The target was a eukaryotic ADP-ribose 1''-phosphate phosphatase.

Target sequence: MQAAVELSAIPTVAAQLGRVGSRFLEAISVYRGDITRLAVDAIVNAADTAVLGGGGVDGAIHRAAGPGLLAECRGLGGCATGQAKLTAGYGLPARHVIHAVGPVGEQPELLASAYRASLNVARDAGLRSVAFPCISTGVFGYPPDAAASVAVNTVRAWLDANPAAVDRVVFCVFNDRSARIYASLLLHSPQN

Starting binder sequence: MSEKERYIRRHLKGLKRVEGFLIEDAAKGDEDAKEELREVQRVMRILQELLDDGNDDNEDYKKF

Structure prediction before any mutation:
């Protein structure tokens, strides 16, 4: 039986820092763990343009969701780099999957577009909690520090432009390096 | 430089940066980094072979 991680068990960055009053920090979490266990409205999948499954987090999401996810994905007709498409979550604790396609190699504009598109999809569907993996890192070849900077800056700007649209954005990281990078960015941001 | 060459070289440039971080983390005993390093190095070898073959009609590089 898959143990779900409830959003209430994931502290905001504000709570971790002992701070109150920052809307951004009260809307953001960094979570080290398995994104497929998160009981949120949507988890984001790091997909390629075919949106037919793959390795890494994409493979883990499909395995946990079960075969219905791939069946729905086949009907999507792919997804362009920098864009995102919504599916149901099937066997996942998350209600939905947002399949986002980040760039191959370091292309900041396309990576930012993938984050914006994912959040736009969530907003337009009335989804209020969204968890992101580290999009485009690993075999896609985006350096993790540069990718995290784009991720945090893009999400901050989106939340500023869309107040009250989303209650929580979770940055889900799988290793110590990414956890340290996200903590550093969120502690040193002048808009914290 | 061809479209294929530009695509592959951009990917390889990013992978070299990623490889450097993974080598450091793997040396510290991070098992997830060791596994990811093997995958990154495999993709780097395949991409280099595709650059070396010079066949601009071979689109295998887009599979990564």
């Amino acid at each position: 039986m898959q143990a779900a991680v409830e959003l209430s068990a994931i502290p905001t960055v504000a709570a971790q820092l002992g701070r109150v009053g920052s809307r951004f920090l009260e809307a953001i979490s960094v979570y080290r763990g398995d994104i497929t266990r998160l009981a949120v409205d949507a988890i984001v999948n790091a997909a390629d343009t075919a949106v037919l499954g793959g390795g890494g987090v994409d493979g883990a999401i499909h395995r946990a969701a079960g075969p219905g996810l791939l069946a729905e994905c086949r009907g999507l007709g792919g997804c362009a780099t920098g864009q995102a498409k919504l599916t149901a979550g099937y066997g996942l604790p998350a209600r939905h999957v947002i399949h986002a396609v980040g760039p191959v190699g370091e292309q900041p504009e396309l990576l930012a577009s993938a984050y914006r598109a994912s959040l736009n999809v969530a907003r337009d569907a009335g989804l209020r909690s969204v968890a992101f993996p580290c999009i485009s890192t690993g075999v896609f070849g985006y350096p993790p520090d540069a990718a995290a900077s784009v991720a945090v800056n893009t999400v901050r700007a989106w939340l500023d432009a869309n107040p009250a649209a989303v209650d929580r954005v979770v940055f889900c990281v799988f290793n110590d390096r990414s956890a340290r990078i996200y903590a550093s960015l969120l502690l040193h941001s002048p808009q914290n | 430089m061809s479209e294929k060459e530009r695509y592959i070289r951009r990917h390889l440039k990013g992978l070299k940066r990623v490889e450097g971080f993974l080598i450091e983390d793997a040396a510290k005993g991070d098992e997830d980094a060791k596994e990811e390093l093997r995958e990154v190095q495999r993709v780097m070898r395949i991409l280099q072979e595709l650059l070396d073959d010079g066949n601009d009609d071979n689109e295998d590089y887009k599979k990564f």

All complexes described here were modelled, and all binding outcomes are predictions rather than measurements.

## Mutant 1: position 25

Asp25Asn severely compromised predicted affinity relative to the starting binder, the first parent. Asp25, in the binder's first helix, had lain against the target's Arg177 and formed a salt bridge with it. The mutant gave no reliable pose. Asparagine is similar in size but neutral, so the negative charge probably mattered.

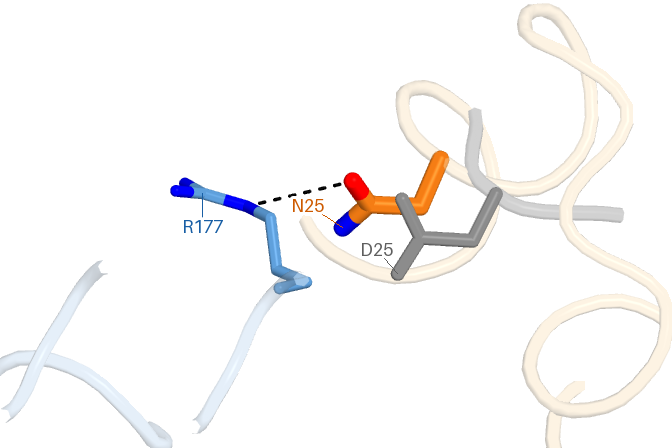
Asp25Asn beside target Arg177, with the old side chain gray, the new one orange and target residues blue. Each close-up shows one of several predicted models, with close polar atoms joined by dashes; some don't hold up in repeat predictions, and the text doesn't count them.

## Mutant 2: position 15

Modelled binding of Leu15Tyr was far weaker than the parent's. Leu15, also in the first helix, had rested on the target's Val139 and Gly141. The mutant could not be placed with confidence, perhaps because a phenol ring fitted poorly so near the loop backbone.

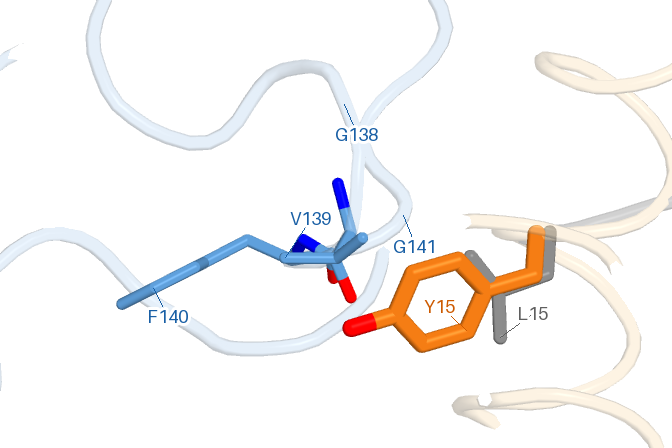
Leu15Tyr, laid onto the parent's pose, with target Gly138, Val139, Phe140 and Gly141.

## Mutant 3: position 10

Arg10Glu was predicted to hold the target about as tightly as before. The first-helix arginine had touched the target's Gln107, whereas glutamate found no lasting partner. That contact apparently contributed little, and the parent was retained.

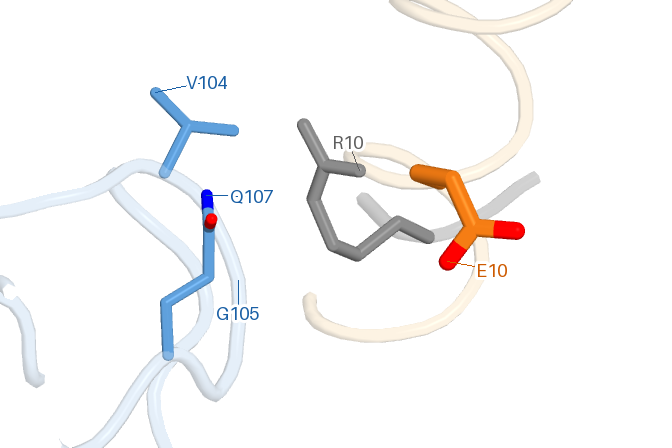
Arg10Glu with target Val104, Gly105 and Gln107.

## Mutant 4: position 11

In His11Thr, computed recognition of the target was much poorer. His11, in the first helix, had contacted the target's Val104 and hydrogen-bonded to its backbone at Val139. No dependable pose emerged with threonine, which was probably too short to do both.

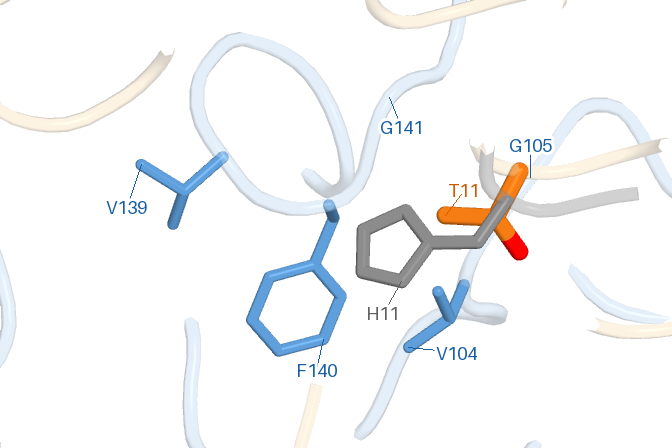
His11Thr with target Val104, Gly105, Val139, Phe140 and Gly141.

## Mutant 5: position 18

Val18Ile improved predicted affinity and became the parent. Valine, in the first helix, had met the target's Gly138 and Gly141; isoleucine spanned Gly141, Tyr142 and Pro143. Its extra carbon seemed to extend nonpolar contact along the loop, outweighing the binder's loss of packing between Asp25 and target Arg177.

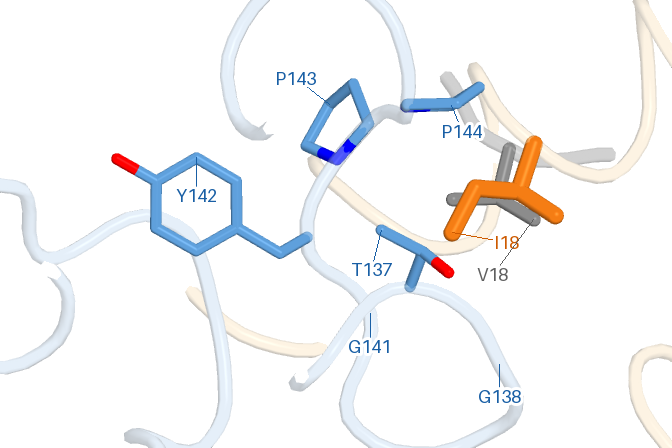
Val18Ile with target Thr137, Gly138 and Gly141 through Pro144.

## Mutant 6: position 64

Computed binding strength for Phe64Tyr was about level with the parent's, and the edit was not kept. The binder's terminal phenylalanine had only grazed the target's Val104 and Phe140, and tyrosine similarly brushed Val104 and Val139. So peripheral a hydroxyl presumably had little to offer.

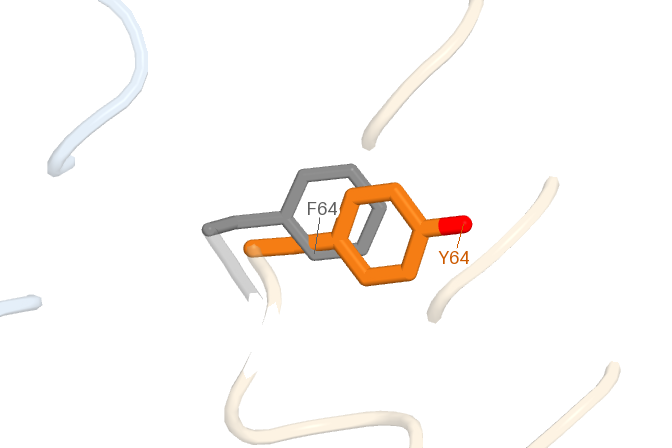
Phe64Tyr, with no target residue near enough to be drawn.

## Mutant 7: positions 7 and 21

Tyr7Phe + Phe21Arg was predicted to make the binder stick much less tightly. Either ring at first-helix position 7 lay on the target's Val104. Further along, Phe21 had covered target Pro144 and Arg177, but arginine scarcely reached Arg177. Salt bridges from binder Arg17 to target Asp145 and binder Glu24 to target Arg177 also vanished. Repulsion between arginines was plausible, although neither edit was tested alone.

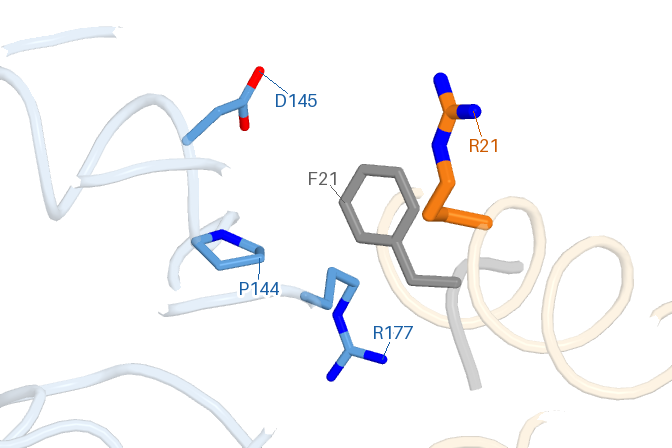
Phe21Arg with target Pro144, Asp145 and Arg177.

## Mutant 8: positions 15 and 43

With Leu15Tyr + Val43Ile, modelled recognition was far poorer. Leu15 and the second helix's Val43 had both contacted the target's Val139, and the mutant had no trustworthy pose. Leu15Tyr had already been damaging alone, so the effect of Val43Ile remained unknown.

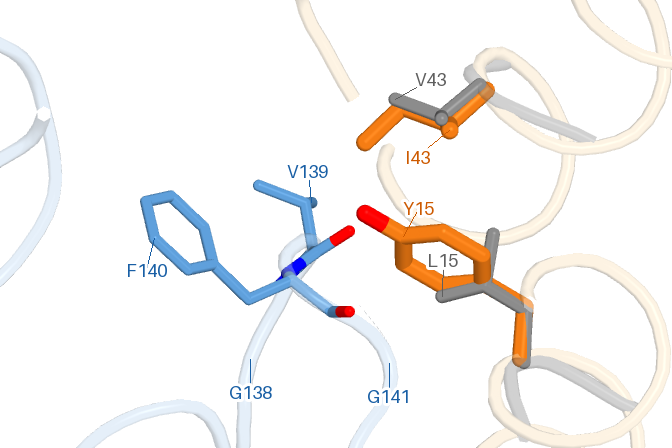
Leu15Tyr + Val43Ile, laid onto the parent's pose, with target Gly138 through Gly141.

## Mutant 9: positions 15 and 17

Leu15Glu + Arg17Lys sharply reduced predicted affinity and left the pose uncertain. Leu15 had covered the target's Val139 and Gly141, while first-helix Arg17 had lain along target Pro143 and paired with Asp145. Lysine preserved the charge, so burying glutamate against nonpolar surface was the likelier cost, though the edits were not separated.

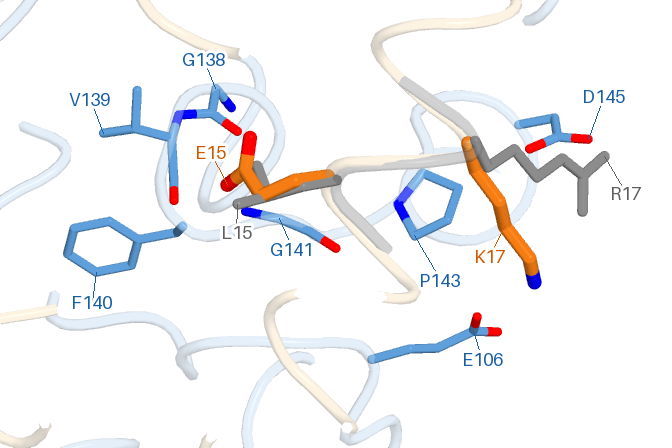
Leu15Glu + Arg17Lys, laid onto the parent's pose, with target Glu106, Gly138 through Gly141, Pro143 and Asp145.

## Mutant 10: positions 39 and 64

Modelled binding of Glu39Phe + Phe64Trp fell far below the parent's. Glu39, in the second helix, had only skimmed the target's Val139; phenylalanine pressed against Asp48, Val139 and Phe140. At the binder's terminus, Trp64 lost the faint contacts of Phe64. The binder also adopted a different pose, so the new contacts may have come at the expense of the original fit.

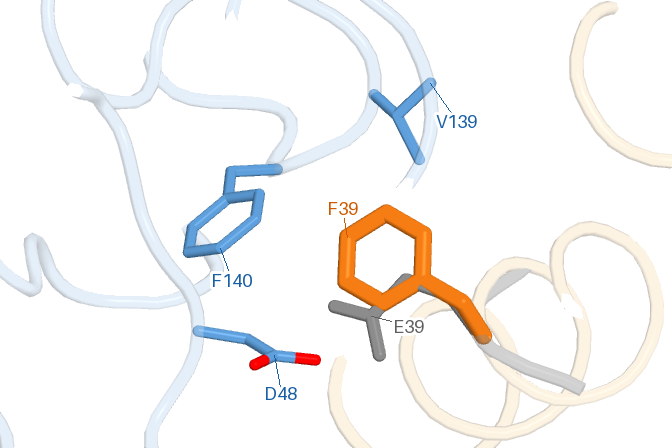
Glu39Phe, with the parent laid onto the new pose, beside target Asp48, Val139 and Phe140.

## Mutant 11: positions 7 and 11

Tyr7Leu + His11Trp was predicted to tighten the binder's hold, and both edits entered the parent. Leu7 maintained contact with the target's Val104. Trp11 preserved histidine's contact with target Val104 and hydrogen bond to the Val139 backbone, adding packing and a backbone hydrogen bond at Phe140. A larger ring that still offered an NH donor could explain the gain, but Leu7 may have contributed.

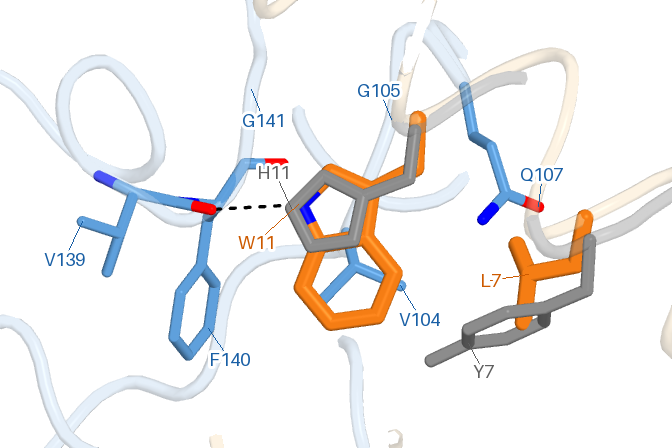
Tyr7Leu + His11Trp with target Val104, Gly105, Gln107 and Val139 through Gly141.

## Mutant 12: positions 15 and 24

In Leu15Ile + Glu24Tyr, computed recognition was much poorer. Ile15 still reached the target's Val139 but no longer Gly141. In the same helix, Tyr24 made only glancing contact with target Arg177, where Glu24 had formed a salt bridge. The binder's Trp11 also lost its hydrogen bond to target Phe140. Altered branching, lost charge or both could have been responsible.

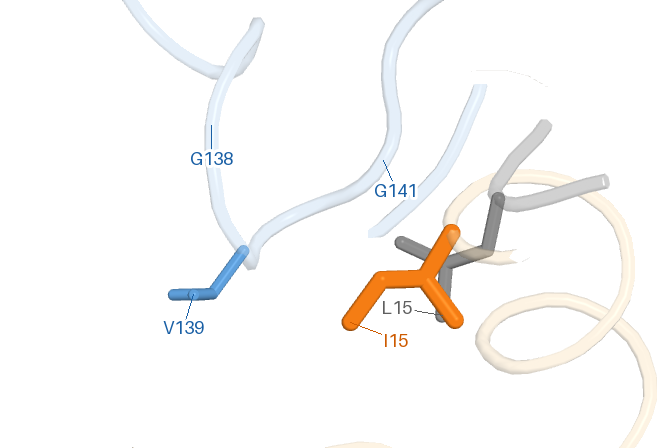
Leu15Ile with target Gly138, Val139 and Gly141.

## Mutant 13: position 21

Phe21His lowered predicted affinity. Histidine stayed against the target's Arg177 but gave up phenylalanine's contact with Pro144. As with arginine earlier, a more polar side chain seemed a poor substitute for a hydrophobic ring covering both.

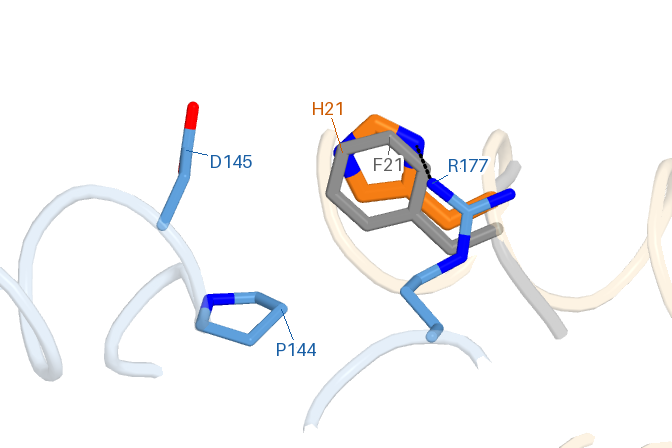
Phe21His with target Pro144, Asp145 and Arg177.

## Mutant 14: position 17

Computed binding strength for Arg17Met was lower than the parent's. Methionine still lay along the target's Pro143 but could not form a salt bridge with Asp145, and the binder's Ile18 lost contact with Pro143. Arginine probably served twice, packing with its stem and pairing charges with its tip.

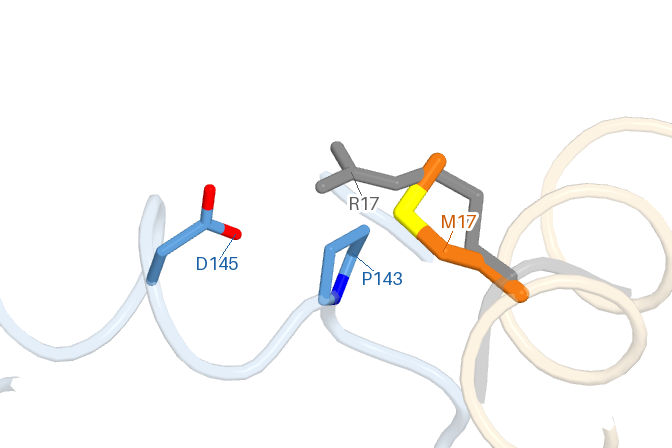
Arg17Met with target Pro143 and Asp145.

## Mutant 15: positions 10 and 64

Arg10Leu + Phe64Gln was predicted to make the binder stick more tightly, and both edits were kept. Leu10 contacted the target's Gly105 and Gln107, just as arginine had. Gln64 made no persistent contact, where phenylalanine had grazed target Asp48 and Phe140. These contacts did not explain the gain, and neither edit could be credited alone.

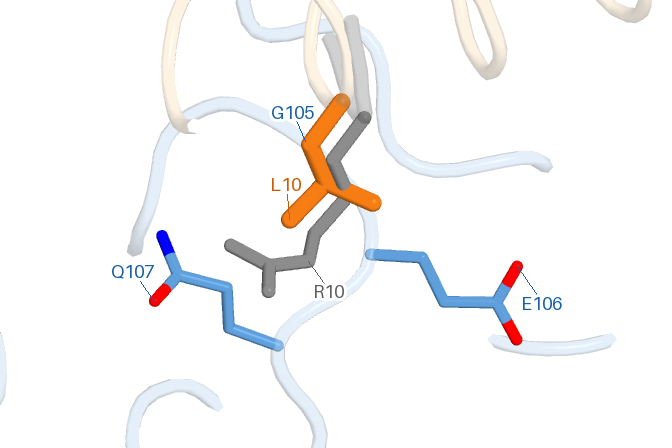
Arg10Leu with target Gly105, Glu106 and Gln107.

## What the predictions favored

The best design carried Tyr7Leu + Arg10Leu + His11Trp + Val18Ile + Phe64Gln. It had a confidently modelled interface and was predicted to bind far better than the starting binder.

Final binder sequence: MSEKERLIRLWLKGLKRIEGFLIEDAAKGDEDAKEELREVQRVMRILQELLDDGNDDNEDYKKQ

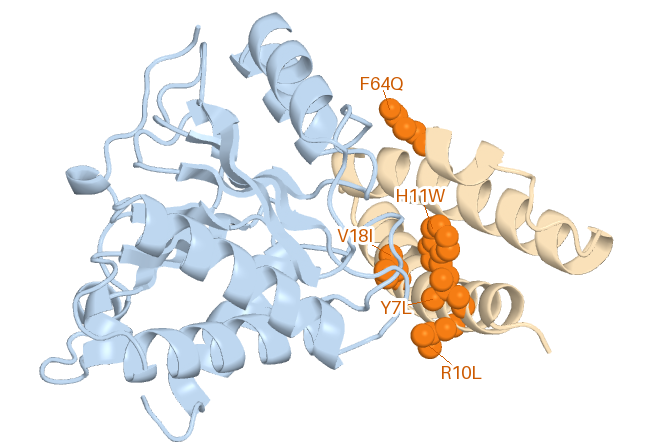
The final complex, with the target pale blue, the binder pale orange and side chains differing from the start as orange spheres.

The predictions favored a first helix that laid hydrophobic side chains across the target's loops. Leu7 and Leu10 covered the target's Val104, Gly105 and Gln107, while Leu15 and Ile18 followed its loop from Val139 to Pro143. Position 11 suited a ring able to donate a hydrogen bond to the target's Val139 backbone; that bond persisted in the final model, whereas Trp11's contacts with Phe140 did not. Second-helix Glu39 and Val43 also rested on target Val139.

Further along the first helix, the models favored Phe21 over the target's Pro144 and Arg177, flanked by complementary charges: binder Arg17 for target Asp145, and binder Glu24 and Asp25 for target Arg177.

The predictions argued against removing those charges, shortening residue 11 or making residue 21 polar. Every mutant that replaced Leu15 fared much worse, though only tyrosine was tested alone, as did the one that put a ring at position 39 alongside Trp64. Positions 10 and 64 appeared the most tolerant of change.